Target, an EthD domain-containing protein: MTPANFTAVVFVTRKSGISPAEFQDHWDNKHVPLLKRLTGSRFPLSHTRYYLKRDATPPHYPVTALVGDSAAFTYDGFAILTFKSEAAFQEYLPIASHPEVMEDEKQFVHLAELKAVALADIQTTVSEHSS

Starting nanobody, numbered sequentially along the chain: EVQLVESGGGLVQPGGSLRLSCAASGFYFSAFAMSWVRQAPGKGLEWVADITVYNGEKYYVDSVKGRFTISRDNAKKSLYLQMNSLRAEDTAVYYCARTRRYGTSDRDYDHRGQGTLVTVSS

Predicted structure:
Amino acid sequence: MTPANFTAVVFVTRKSGISPAEFQDHWDNKHVPLLKRLTGSRFPLSHTRYYLKRDATPPHYPVTALVGDSAAFTYDGFAILTFKSEAAFQEYLPIASHPEVMEDEKQFVHLAELKAVALADIQTTVSEHSS
Amino acid sequence: EVQLVESGGGLVQPGGSLRLSCAASGFYFSAFAMSWVRQAPGKGLEWVADITVYNGEKYYVDSVKGRFTISRDNAKKSLYLQMNSLRAEDTAVYYCARTRRYGTSDRDYDHRGQGTLVTVSS
Repeated sequence: MTPANFTAVVFVTRKSGISPAEFQDHWDNKHVPLLKRLTGSRFPLSHTRYYLKRDATPPHYPVTALVGDSAAFTYDGFAILTFKSEAAFQEYLPIASHPEVMEDEKQFVHLAELKAVALADIQTTVSEHSS
Repeated sequence: EVQLVESGGGLVQPGGSLRLSCAASGFYFSAFAMSWVRQAPGKGLEWVADITVYNGEKYYVDSVKGRFTISRDNAKKSLYLQMNSLRAEDTAVYYCARTRRYGTSDRDYDHRGQGTLVTVSS
């Protein structure tokens, strides 16, 4: 049996008063580099960010909902963090609470809506057809 | 569910020592700052000590500095308070508290145990 990685999903809502583009720029180009610098070898195997597609029209930037009410999508993006083990994740967690990291989150995150969960399993089905 | 269970309280003479323990379960203990708070008879809650997440920095109310030591063992999911040179005014119910991860103020606790009674009396 191949050892399973430990995977967490973090749902992030942009801070009031910033655009989706500003939110993405800060997360990609300021926050993640800061986190990587502070965590060093304890940074996850991967930190993958997914951003909801939104209309560029301020101030609401409504989500492009494929199904459901666009107002029900309260987050702007989510990140999938993959660790080689739950122990590795637990070593990472204290560093995610570093004062510099928490202060930077205040610059782009609506903290009251921040949510995270561990995934029990990941299953992938791929197409048998290629380009 | 989050659980915090304190132990180690009892009756002790002035100048004596006690070690309080708090067993934590139901959450990732290493990710939370932890505190000891106390309530003397007929009084409100008083903060006693904090221990931070990242570097394990320790902070104490002035009245216990030099006498009390907070510590944690993340592997055992346990918080401790070593109390030396106990005084009558240390008589209180002592609670283990978890600081809200994204609270609105310092010492914003989201969970607290049932407490353990410490009585300092001759």

All structures and changes in binding described here are computed, not measured.

## Candidate 1: Y54S

The starting nanobody is the first template, and it has no reliable pose from which to read contacts. Does Y54S, in its CDR2 loop, undermine binding?

Prediction: Yes, it does. The pose remains uncertain, so contacts cannot explain the cost of trading an aromatic ring for small serine.

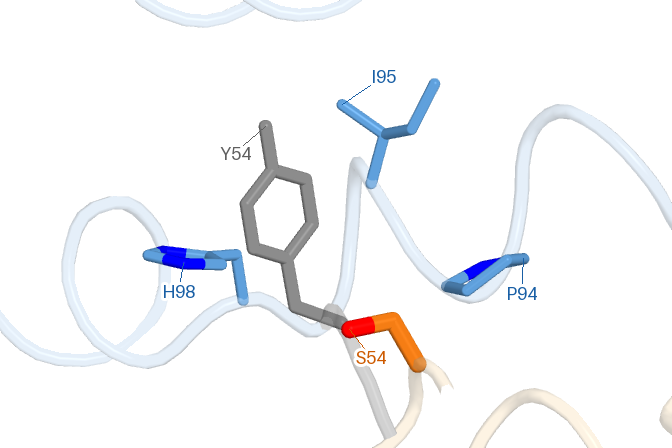
Binder Y54S is shown with the old side chain gray, the new one orange, and target P94, I95 and H98 blue. In every panel, a dashed line is a polar contact in that particular model; the description keeps to bonds found in a majority of the models.

## Candidate 2: Y102R

Which direction does binding move with Y102R, which puts a positive charge in place of a ring in the binder's CDR3?

Prediction: Downward. This position may prefer a ring, although there is no dependable pose to show why.

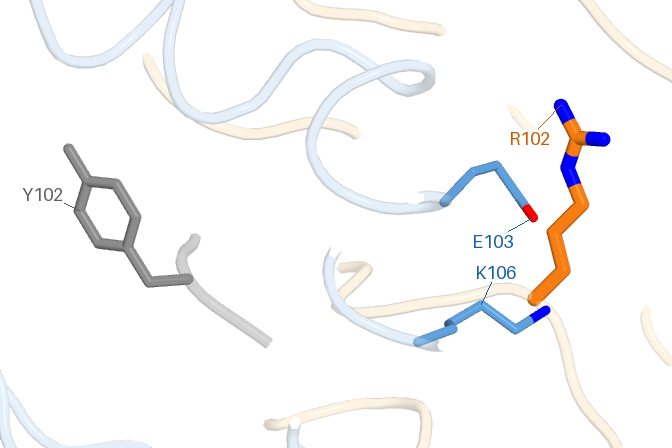
Binder Y102R is shown with target E103 and K106, the old binder laid onto the new pose.

## Candidate 3: Y54R

I need a binder at least as good as the template. Does Y54R in CDR2 clear that bar?

Prediction: No, it falls short, and its placement is unresolved. Long arginine and short serine both trail tyrosine, suggesting that length alone is not enough.

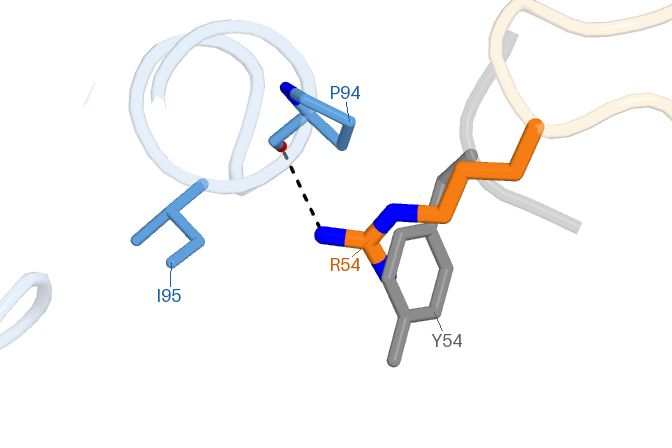
Binder Y54R is shown with target P94 and I95, the old binder laid onto the new pose.

## Candidate 4: Y28F

How, does binding change when Y28F removes a hydroxyl from the binder's CDR1?

Prediction: It stays about the same, and the template is kept. With neither design reliably placed, this says little about the hydroxyl's role in a settled interface.

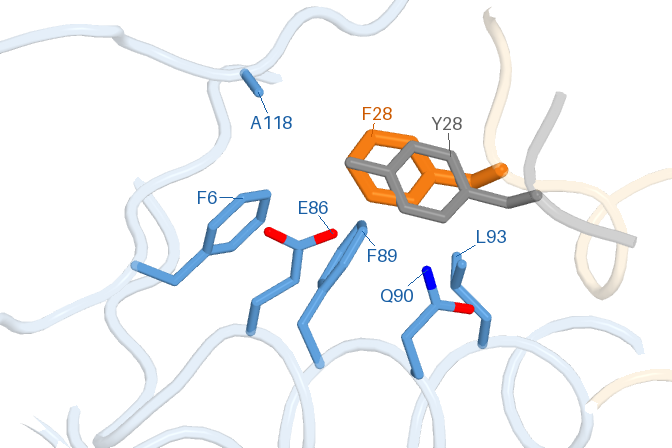
Binder Y28F is shown with target F6, E86, F89, Q90, L93 and A118.

## Candidate 5: V53H

How is the thermodynamic favourability of binding affected by V53H in the binder's CDR2?

Prediction: It is essentially unaffected. The larger, more polar histidine seems tolerated, but the pose is still unclear and valine stays.

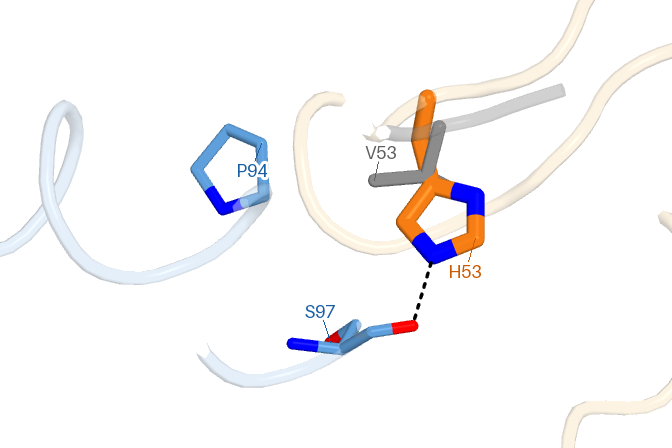
Binder V53H is shown with target P94 and S97.

## Candidate 6: A31R and Y102H

Could A31R in the binder's CDR1, together with Y102H in CDR3, weaken the interaction?

Prediction: Yes, the pair likely weakens it. No trustworthy pose emerges, and the loss cannot be assigned to either substitution.

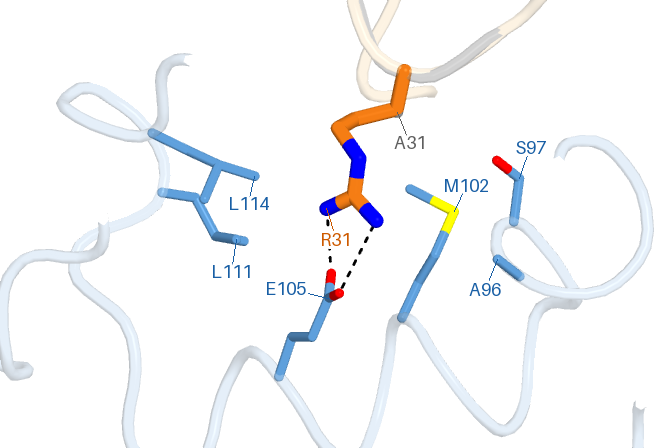
Binder A31R is shown with target A96, S97, M102, E105, L111 and L114, the old binder laid onto the new pose.

## Candidate 7: S30F and V53T

Do S30F, adding a ring to CDR1, and V53T, adding polarity to CDR2, undermine the template's binding?

Prediction: Yes, together they undermine it. There are no reliable contacts to explain the decline, and neither is kept.

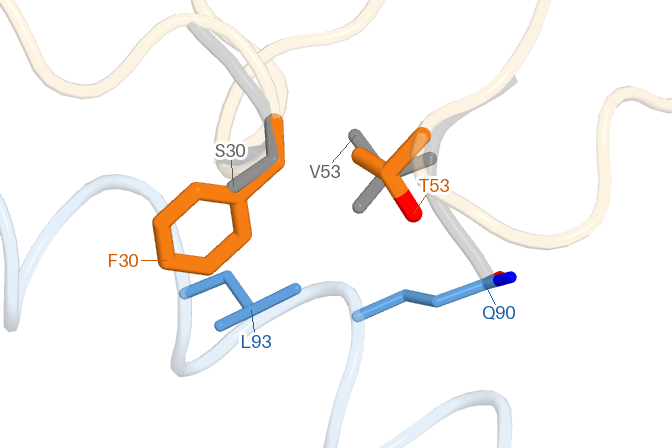
Binder S30F and V53T are shown with target Q90 and L93, the old binder laid onto the new pose.

## Candidate 8: S30M

Which way does binding move when S30M replaces the same small, polar binder residue with methionine?

Prediction: Upward, and this candidate becomes the template. The nanobody now takes a well-defined pose, with its M30 against Q90, L93 and P94 on a helical stretch of the target. A flexible, nonpolar side chain probably fits the leucine and proline surface better than serine can.

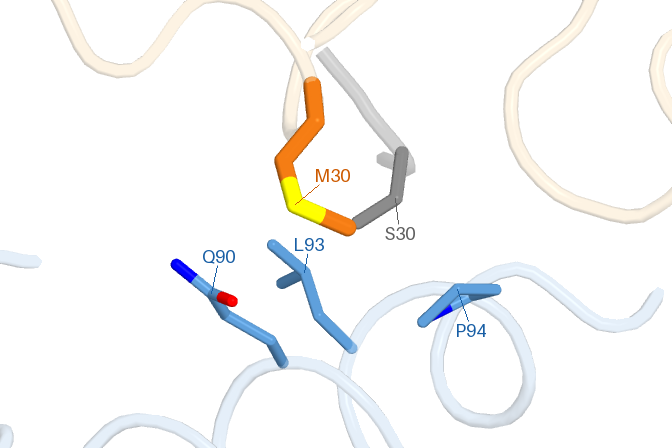
Binder S30M is shown with target Q90, L93 and P94.

## Candidate 9: Y28N and A31V

In the template's CDR1, Y28 hydrogen-bonds to target E86 and Q90 and rests against E86, F89 and L93. Binder A31 also meets target L93. Does a candidate with Y28N and A31V at least match the template?

Prediction: No, it falls far short and loses the defined pose. Asparagine may be too short to replace tyrosine's contacts, or valine may crowd target L93.

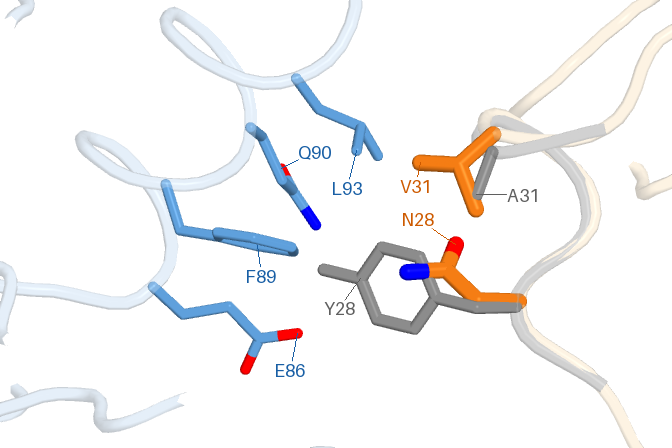
Binder Y28N and A31V are laid onto the template's pose, with target E86, F89, Q90 and L93.

## Candidate 10: Y54D and Y102V

Binder Y54 lies against target I95, S97, H98 and P99. Binder Y102 contacts target M102, E105, L111 and L114, and hydrogen-bonds to E105. Briefly, what do Y54D and Y102V do to binding?

Prediction: They erode it severely, leaving no credible pose. Removing both rings probably sacrifices packing, and aspartate's charge would be costly to bury, but these effects cannot be separated.

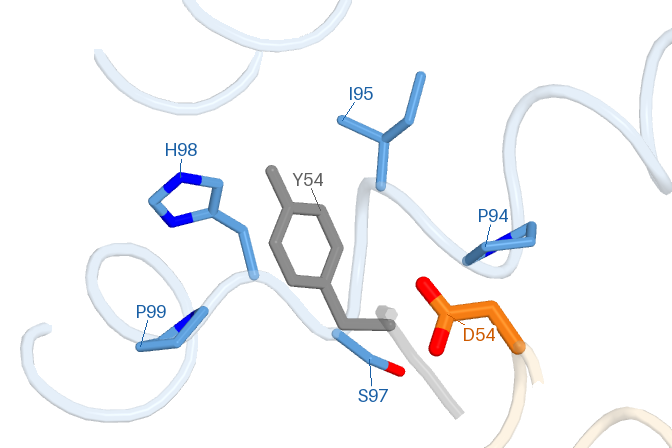
Binder Y54D is laid onto the template's pose, with target P94, I95, S97, H98 and P99.

## Candidate 11: M30I and Y54H

Binder M30 touches target Q90, L93 and P94, while binder Y54 covers target I95, S97, H98 and P99. How do M30I and Y54H affect the favourability of binding?

Prediction: It goes down. Binder I30 keeps target Q90 and L93 but loses P94, which binder H54 only grazes, having lost tyrosine's contacts. Both replacements have shorter reach, which may account for the decline.

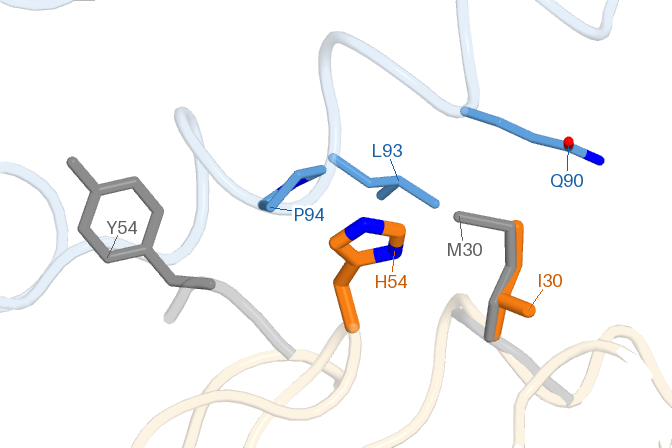
Binder M30I and Y54H are shown with target Q90, L93 and P94, the old binder laid onto the new pose.

## Candidate 12: Y54W and Y102F

The template's Y54 sits on target I95, S97, H98 and P99, and its Y102 hydrogen-bonds to target E105 amid M102, L111 and L114. Could Y54W with Y102F weaken the interaction?

Prediction: Unlikely; they should strengthen it, and both enter the template. Binder W54 keeps tyrosine's contacts and adds target P94. Binder F102 gives up the hydrogen bond but retains the same packing partners. The broader tryptophan may cover more surface, and phenylalanine may suit its largely nonpolar neighbours, but neither is tested alone.

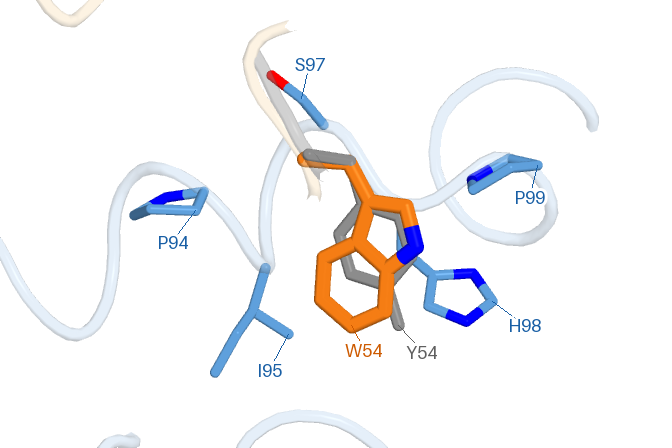
Binder Y54W is shown with target P94, I95, S97, H98 and P99.

## Candidate 13: Y28R and W54R

Binder Y28 hydrogen-bonds to target E86 and Q90 and leans on F89 and L93. Binder W54 spans target P94, I95, S97, H98 and P99. Do Y28R and W54R undermine what the template does well?

Prediction: Yes, severely, and the pose becomes uncertain. Arginine could in principle pair with target E86, but two flexible, charged side chains probably cannot reproduce the rings' packing.

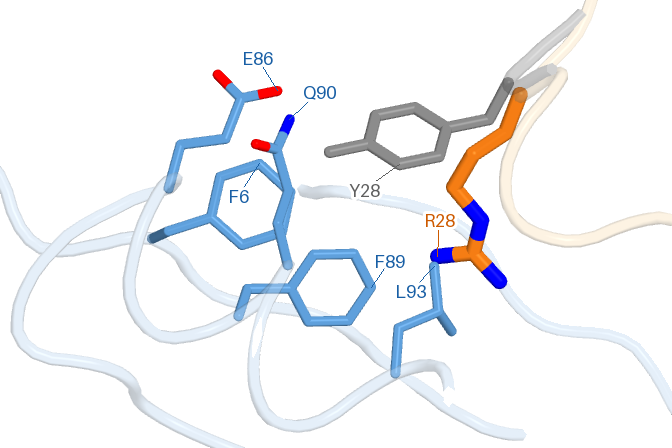
Binder Y28R is laid onto the template's pose, with target F6, E86, F89, Q90 and L93.

## Candidate 14: M30W

Binder M30 nestles against target Q90, L93 and P94. In which direction does M30W move binding?

Prediction: Sharply downward, with no reliable placement. Tryptophan is probably too bulky and rigid here, a reading consistent with the earlier decline of the pair containing S30F.

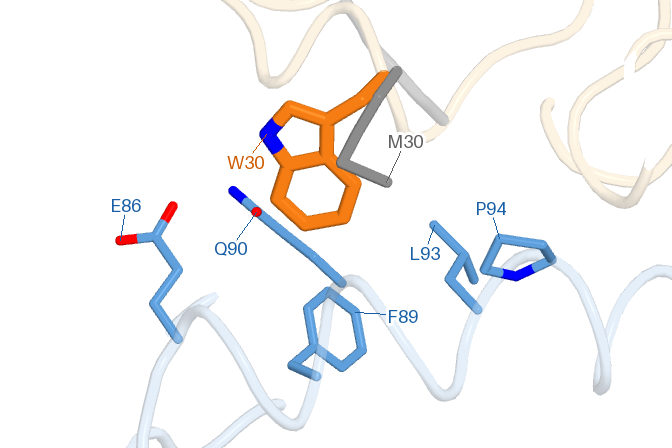
Binder M30W is shown with target E86, F89, Q90, L93 and P94.

## Candidate 15: T99K

Binder T99, in CDR3, makes no lasting contact with the target. If the bar is binding as well as the template, does T99K clear it?

Prediction: Yes, it far surpasses it and becomes the template. Binder K99 has no persistent target contact either, so contacts do not explain the gain. An effect on loop shape or overall charge is possible.

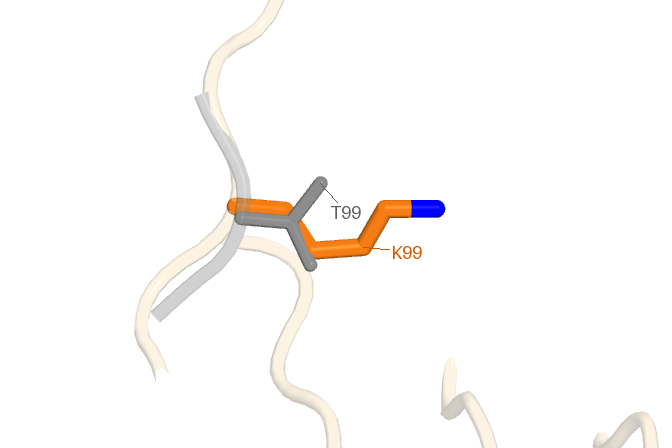
Binder T99K is shown with no target residue close enough to draw.

## Candidate 16: R101I and F102Y

In CDR3, binder R101 forms a salt bridge with target E105, hydrogen-bonds to S97 and the A96 backbone, and lies against M102. Binder F102 touches target M102, E105, K106 and L111. In short, how do R101I and F102Y change binding?

Prediction: They erode it greatly, the pose is no longer defined, and the template stays. Isoleucine cannot make arginine's polar contacts, and tyrosine at 102 is compatible with an earlier pose. R101I is thus the likelier cause, though it is not isolated.

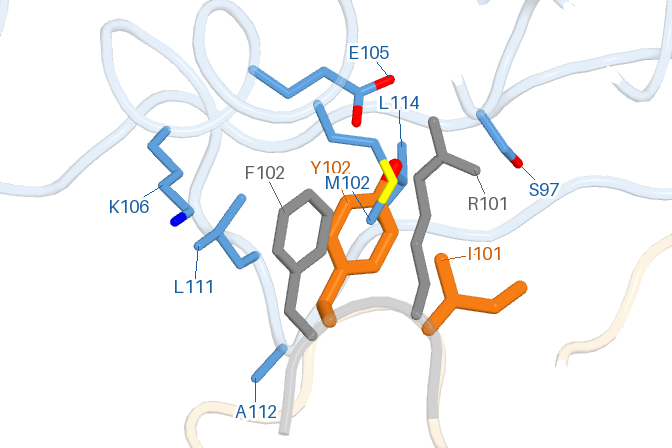
Binder R101I and F102Y are laid onto the template's pose, with target S97, M102, E105, K106, L111, A112 and L114.

## What does this target want from a binder?

Candidate 15 ranks best overall. It carries S30M, Y54W, T99K and Y102F, and its predicted binding is far better than the starting nanobody's.

Its sequence: EVQLVESGGGLVQPGGSLRLSCAASGFYFMAFAMSWVRQAPGKGLEWVADITVWNGEKYYVDSVKGRFTISRDNAKKSLYLQMNSLRAEDTAVYYCARKRRFGTSDRDYDHRGQGTLVTVSS

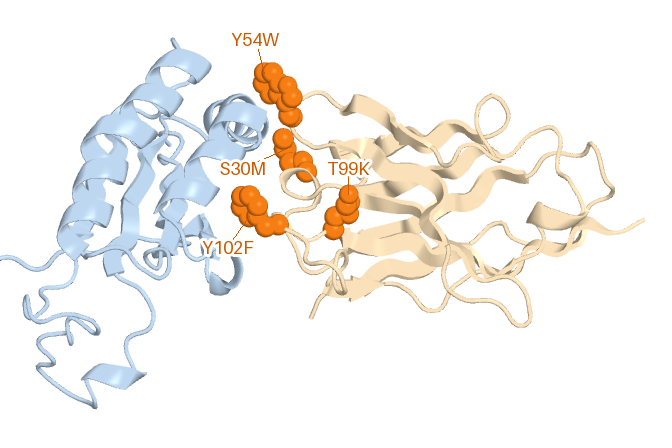
The final complex is shown with the target pale blue, the binder pale orange, and side chains that differ from the start as orange spheres.

The predictions favour aromatic and nonpolar side chains spread over a mostly helical site, anchored by polar contacts. In the binder's CDR1, that means flexible methionine at 30 against target Q90, L93 and P94. Beside it, binder Y28 offers a ring for packing and hydrogen bonds to target E86 and Q90, while the binder's small A31 meets target L93.

In CDR2, they favour a large aromatic at 54 over target I95, S97, H98 and P99, with binder V53 on target P94 and S97. In CDR3, they favour arginine at 101 to engage target A96, S97 and E105, and a nonpolar ring at 102 against target M102 and L111. Lysine at binder position 99 is favoured despite having no steady partner on the target.

The predictions argue against bulky rings at binder position 30, small or charged residues at 54, and arginine at 102. On the evidence of paired substitutions only, they also discourage removing the binder's ring at 28 or its arginine at 101.